User: What surface does this minibinder cover on the bacterial IS200-like transposase?

The target sequence is: MRNTLNPLNIVWCSKYRHKVLDGPLADFLKELIETICNNYEYELLNIEIMPDYVHLFISVPPYIAPTDIVKTIKSITAIELFKNYSDLKINKFWGSDLWSKGYYIGTAGTVTADTIQRYMDEQKNNL

The starting binder is: MAIDFDDYAVAYGLDDGEPFILVYNINDLSAENTQLKDLEDEDGNTVTIEVDDYIITATVEDGELEVEVEEQ

Folding the sequences together gives this model.
Amino acid sequence: MRNTLNPLNIVWCSKYRHKVLDGPLADFLKELIETICNNYEYELLNIEIMPDYVHLFISVPPYIAPTDIVKTIKSITAIELFKNYSDLKINKFWGSDLWSKGYYIGTAGTVTADTIQRYMDEQKNNL
Amino acid sequence: MAIDFDDYAVAYGLDDGEPFILVYNINDLSAENTQLKDLEDEDGNTVTIEVDDYIITATVEDGELEVEVEEQ
């Protein structure tokens, strides 16, 4: 039986586009996302953490709503990151959220650097 | 928004204007220990989540969630 699922590209960025996702914090975030995906049965095909955004390439069963994936990962990572890097919340986010509202979701083969850049530019203009 | 109690954390907020609440175990990030519920954005709408001896109640008010945690 062929088990064909359309993989998803998911992109979201830090609030204010702060370039804080680097060094040990980025390593922690990557491990956290890998753990979540493994435990939630999201097949993580690729992950790219840039200083101000995250790009996931994942495959999930068709009964899982893509928005639930994003809610789960963004919520848990925001809470755990601020717990482990509490100065970040106060000094860079002024007590606000880690992640910008919204996200990009696209099918495989449709996400290019240009597409990610357009999404990122839209978040910048909505500050 | 986040609330911590015992081994659990509660995340809540809006996804594209739609209220949601998620409860997970801080020490065991697994699907069976995680509950995610969405709510319609209508004042008074309420959901409850039970975990161990705790009841978490989320109520929609003025387009946001009011969340309470009670121990049984």
């Amino acid at each position: 039986m062929r088990n064909t699922l359309n993989p998803l590209n998911i992109v979201w960025c830090s609030k204010y586009r702060h370039k804080v996702l680097d060094g040990p914090l980025a390593d922690f975030l990557k491990e956290l996302i890998e753990t979540i995906c493994n435990n939630y049965e999201y097949e993580l095909l690729n992950i790219e953490i840039m200083p101000d955004y995250v790009h996931l390439f994942i495959s999930v069963p068709p009964y899982i709503a893509p928005t639930d994936i994003v809610k789960t990962i963004k919520s848990i990572t925001a809470i755990e990151l601020f717990k482990n890097y509490s100065d970040l919340k106060i000094n860079k986010f002024w007590g606000s959220d880690l992640w910008s509202k919204g996200y990009y979701i696209g099918t495989a083969g449709t996400v290019t650097a240009d597409t990610i850049q357009r999404y990122m530019d839209e978040q910048k203009n909505n500050l | 928004m986040a609330i911590d109690f015992d081994d659990y954390a509660v995340a809540y907020g809006l996804d594209d204007g739609e209220p949601f609440i998620l409860v997970y175990n801080i020490n065991d990030l697994s699907a069976e220990n995680t509950q995610l519920k969405d709510l319609e954005d209508e004042d008074g709408n309420t959901v409850t989540i039970e975990v161990d001896d705790y009841i978490i109640t989320a109520t929609v008010e003025d387009g946001e969630l009011e969340v309470e945690v009670e121990e049984q």

Model: It covers a mostly helical face. The target's Thr72, Ile76 and Ile79 offer packing surface, with Asp68, Lys71, Glu80 and Lys83 supplying charges and Asn39 and Tyr40 lying alongside. The binder meets this face with its strands and a loop. All structures and effects discussed here are predictions, and none is a measurement.

User: What does Y24F do, in the binder's third strand?

Model: It is expected to reduce affinity. Tyr24 packs against the target's Ile76, Ile79 and Glu80 and hydrogen-bonds to Glu80. Phenylalanine keeps the ring but lacks the hydroxyl, and the variant has no reliable pose, suggesting that this bond helps position the binder.

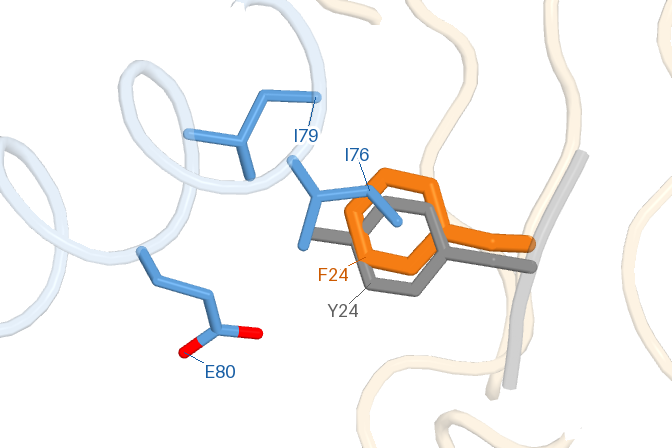
Y24F near the target's Ile76, Ile79 and Glu80, with the old side chain gray, the new one orange and target residues blue. Here and below, any dashes link polar atoms that lie close in one sampled model; a bond that most other predictions lack is treated as absent in the text.

User: And T34W, in the loop?

Model: Predicted affinity stays about level. Thr34 touches and hydrogen-bonds to the target's Tyr40, whereas tryptophan finds no consistent partner. The binder shifts: its Leu36 leaves the target's Asp68 and Lys71, while its Leu22 reaches Ile76 and its Leu29 reaches Leu32. Gains may offset losses, and the starting design remains the current lead.

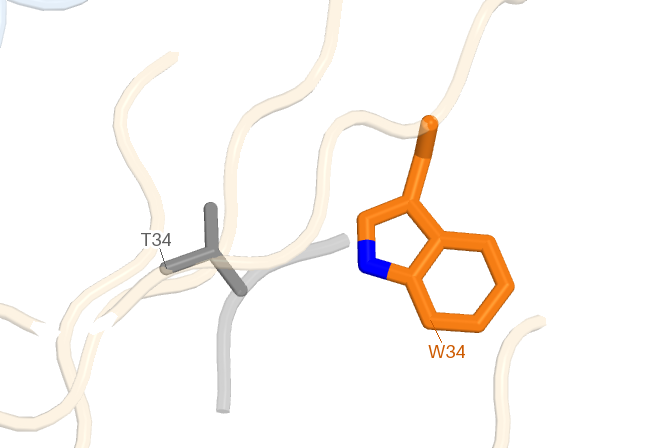
T34W, with the old binder superimposed on the new pose and no target residue near enough to draw.

User: What about L29A, in the same loop?

Model: This mutation is expected to reduce affinity. Leu29 hydrogen-bonds to the target's Asn39 through its backbone, which alanine could also do, yet no dependable pose emerges. The leucine side chain may support the loop's shape or fill space beside the target.

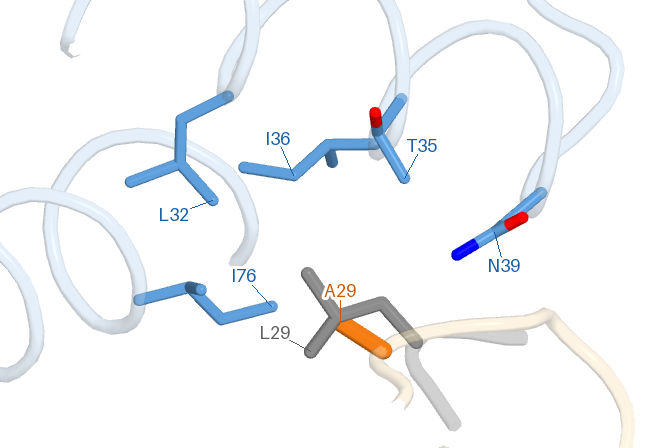
L29A beside the target's Leu32, Thr35, Ile36, Asn39 and Ile76.

User: How does A11M fare, in the second strand?

Model: Lower affinity is expected. Ala11 only grazes the target's Ser75 and Ile79, and with methionine the binder's placement becomes uncertain. There may be little room for a longer side chain.

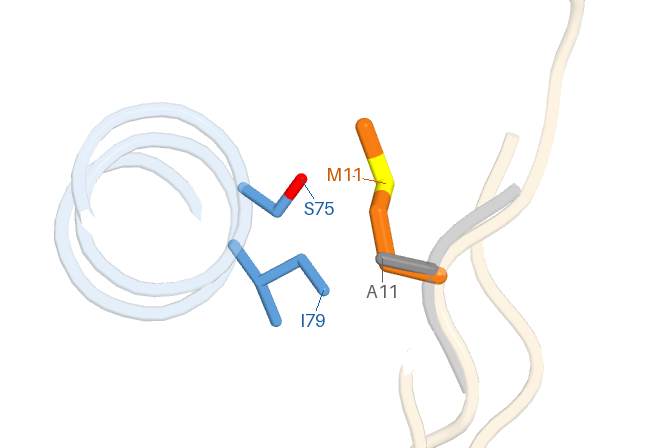
A11M next to the target's Ser75 and Ile79.

User: What happens with F20W, in the third strand?

Model: It is expected to reduce affinity. Phe20 rests against the target's Lys71, whose long hydrocarbon stem suits an aromatic ring. Tryptophan yields no trustworthy pose, perhaps because its double ring is too bulky.

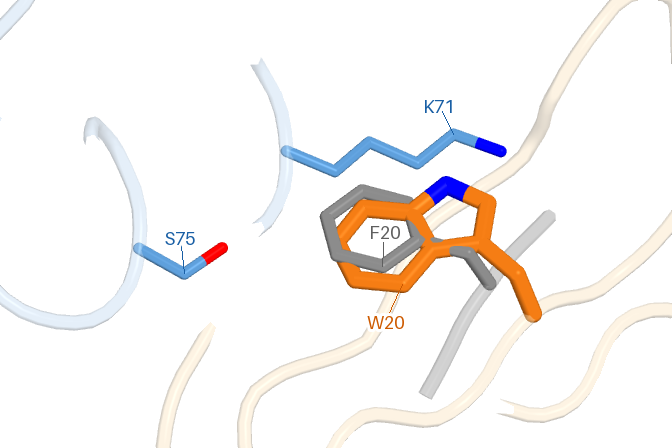
F20W with the target's Lys71 and Ser75.

User: And L22N, further along that strand?

Model: A large reduction in affinity is expected. Leu22 packs against the target's Thr72, while the asparagine variant cannot be placed with confidence. A polar amide probably makes a poor substitute for leucine where water is shut out.

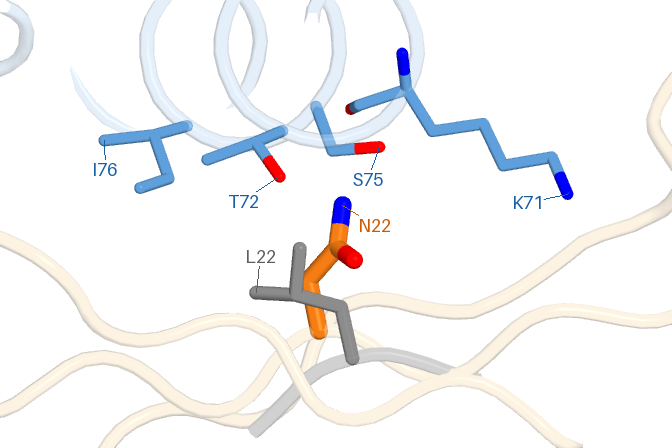
L22N superimposed on the earlier pose, among the target's Lys71, Thr72, Ser75 and Ile76.

User: What does D4E do, in the first strand?

Model: It is expected to enhance affinity, and this variant becomes the current lead. Asp4 forms a salt bridge with the target's Lys83. Glutamate keeps it and also packs against that lysine, plausibly thanks to its extra methylene. Elsewhere, the backbone of binder Asp28 gains a hydrogen bond to the target's Asn39, while binder Ala9 loses touch with Ile79 and binder Asp15 loses its salt bridge to Lys71.

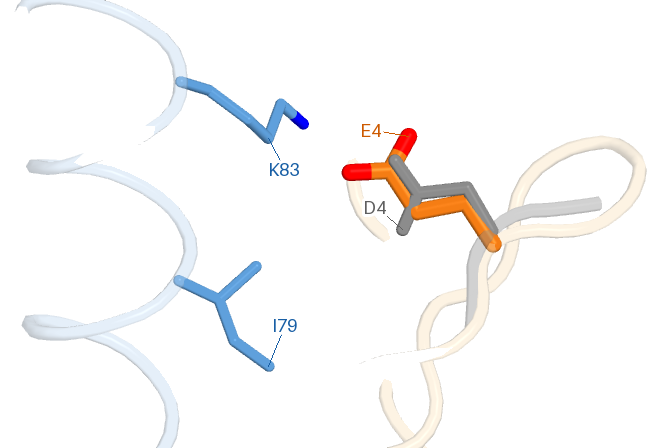
D4E near the target's Ile79 and Lys83.

User: What if A11R is added?

Model: The mutation is expected to reduce affinity. Where alanine hardly reaches, arginine packs against the target's Ser75 and Ile79 and pairs with its Asp97, and binder Asp15 regains its salt bridge. These gains don't explain the result, though together with methionine it suggests that long side chains fit poorly here.

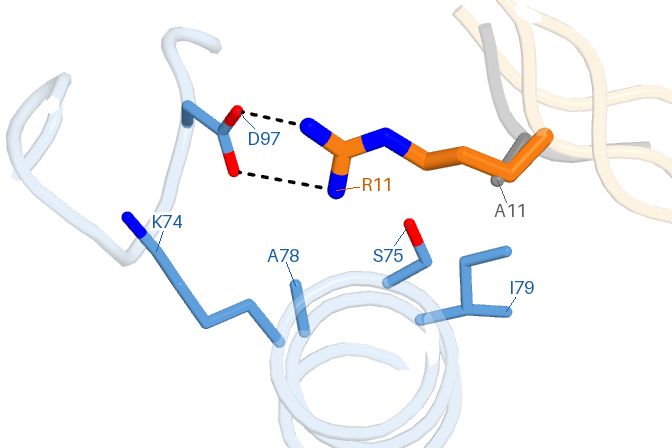
A11R among the target's Lys74, Ser75, Ala78, Ile79 and Asp97.

User: And A2S, in the first strand?

Model: Little change in affinity is expected. Both small residues pack against the target's Ile79, and the hydroxyl finds no new partner. The current lead keeps alanine.

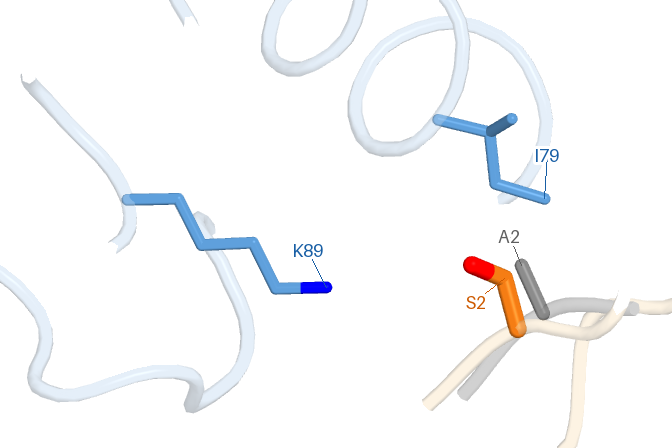
A2S with the target's Ile79 and Lys89.

User: How about A31P, in the loop?

Model: Enhanced affinity is expected, so proline joins Glu4 in the current lead. Ala31 touches the target's Tyr40; proline touches both Tyr40 and Asn39, and its ring may stiffen the loop. Binder Ala9 returns to Ile79, and binder Asp15 bonds to the target's Lys71 and Tyr103. The Glu4 salt bridge and Asp28 backbone bond drop out, so the effect extends beyond one position.

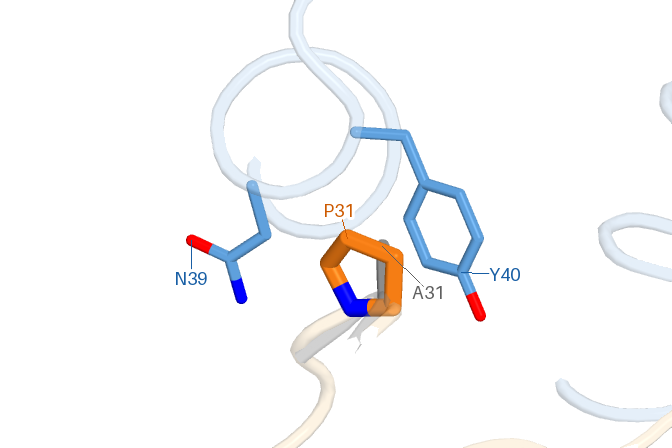
A31P beside the target's Asn39 and Tyr40.

User: What does I26S do, also in the loop?

Model: It is expected to enhance affinity and is carried into the current lead. Ile26 only brushes the target's Glu80 and Lys83, whereas serine hydrogen-bonds to both. A hydroxyl can donate and accept hydrogen bonds, which likely suits this charged pair better than hydrocarbon does.

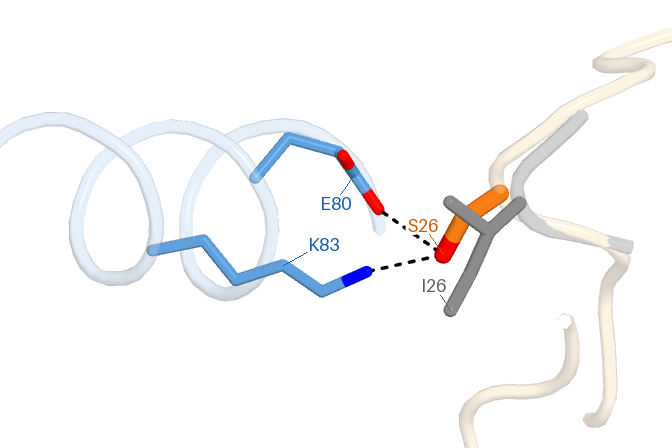
I26S near the target's Glu80 and Lys83.

User: And T34I?

Model: Affinity is expected to hold roughly steady. Threonine's hydrogen bond to the target's Tyr40 gives way to packing against Tyr40 and Ile76, while binder Asp15 loses its salt bridge. This looks like an even trade, and the current lead retains threonine.

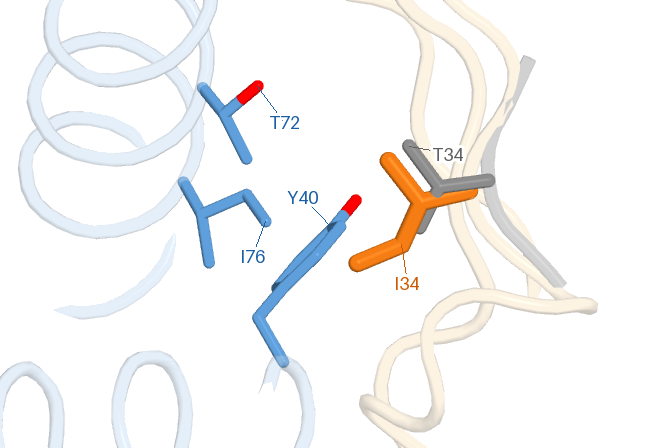
T34I with the target's Tyr40, Thr72 and Ile76.

User: What about F20Y?

Model: No appreciable change in affinity is expected. Tyrosine preserves the packing against the target's Lys71 and adds a hydrogen bond to Ser75, which may merely replace bonds to water. Phenylalanine stays.

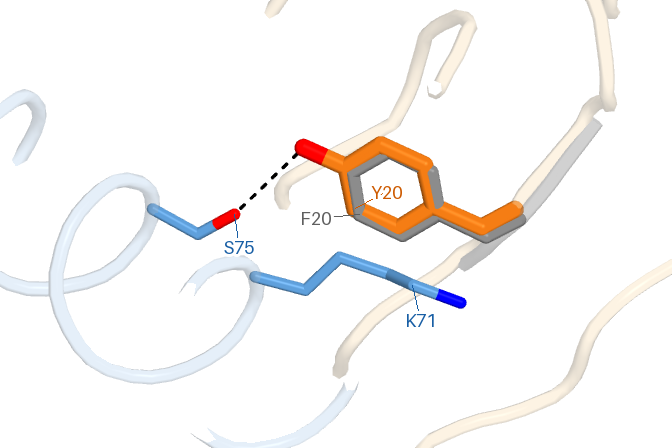
F20Y beside the target's Lys71 and Ser75.

User: And F20L?

Model: That is expected to reduce affinity sharply. Leucine still touches the target's Lys71, but binder Asp15 trades that lysine for Lys74, and binder Ala9 leaves Ile79. Binder Leu14 newly meets Ser75. Taken together, the variants at position 20 suggest that a single flat ring best supports the surrounding contacts.

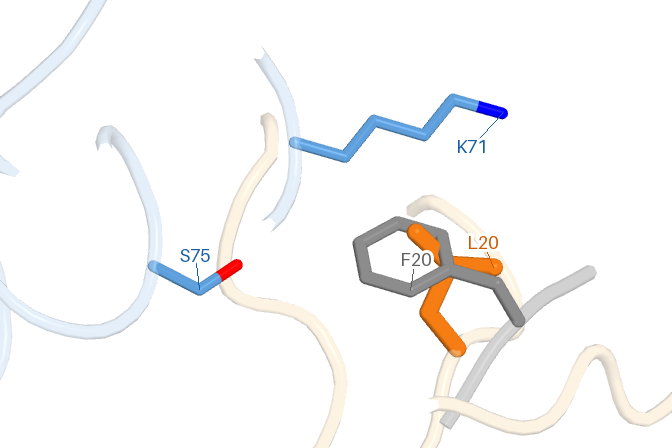
F20L next to the target's Lys71 and Ser75.

User: How does Y24L fare?

Model: A steep fall in affinity is expected. The binder adopts a different pose, with leucine against the target's Val11 and Tyr104 instead of Ile76, Ile79 and Glu80. Alongside Y24F, this suggests that tyrosine's ring and hydroxyl together anchor the original arrangement.

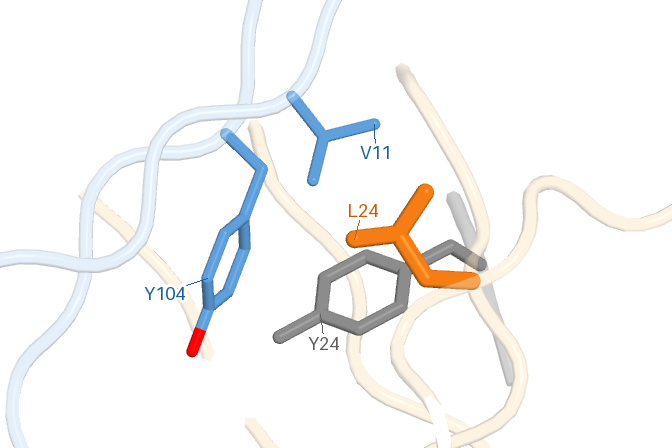
Y24L with the target's Val11 and Tyr104, the old binder superimposed on the new pose.

User: And L22K?

Model: It is expected to reduce affinity greatly. Leucine's packing against the target's Thr72 gives way to glancing contact with Thr72 and Tyr40. Binder Ala9 also leaves Ile79, and binder Asp15 loses its hydrogen bond to Tyr103. As with asparagine, a polar group seems ill suited to this spot.

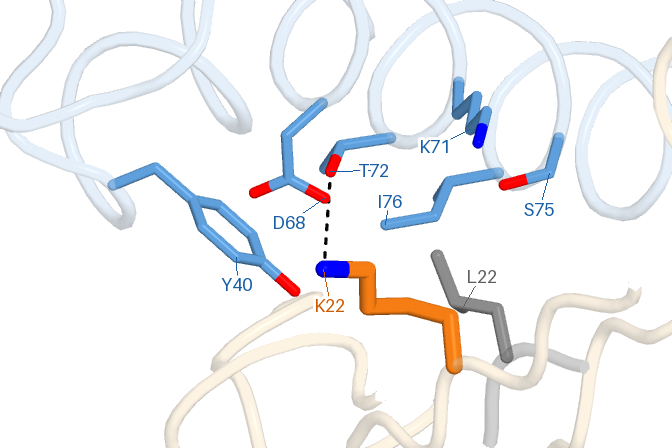
L22K among the target's Tyr40, Asp68, Lys71, Thr72, Ser75 and Ile76.

User: Which design comes out best overall?

Model: D4E/A31P/I26S, which is expected to enhance affinity greatly over the start. Its modelled interface is confident, and includes the salt bridge from binder Glu4 to the target's Lys83.

Its sequence is: MAIEFDDYAVAYGLDDGEPFILVYNSNDLSPENTQLKDLEDEDGNTVTIEVDDYIITATVEDGELEVEVEEQ

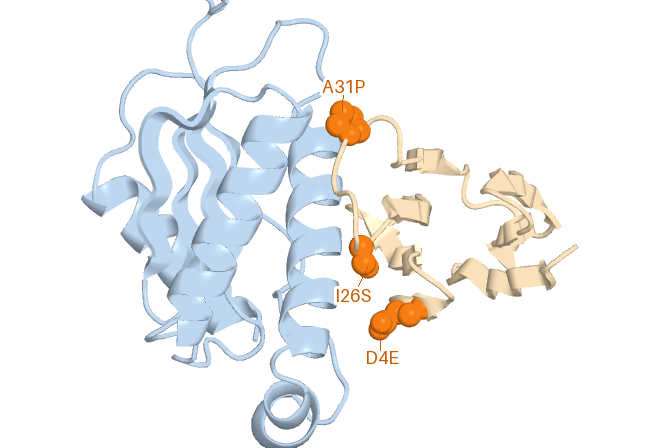
The final complex, with the target pale blue, the binder pale orange and the mutated side chains as orange spheres.

User: So what does this target want from a binder?

Model: The predictions favor a third strand carrying phenylalanine or tyrosine at 20 against the target's Lys71, hydrophobic leucine at 22 against Thr72, and tyrosine at 24, spanning Ile76 and Ile79 and bonding to Glu80. Around that core, they favor binder Glu4 reaching the target's Lys83, binder Ser26 bonding to Glu80 and Lys83, and binder Leu29 and Pro31 near Asn39 and Tyr40. Binder positions 2 and 34 tolerate the substitutions tried.

They disfavor long side chains at binder position 11, tryptophan or leucine at 20, polar residues at 22, losing the hydroxyl at 24, and trimming 29 to alanine.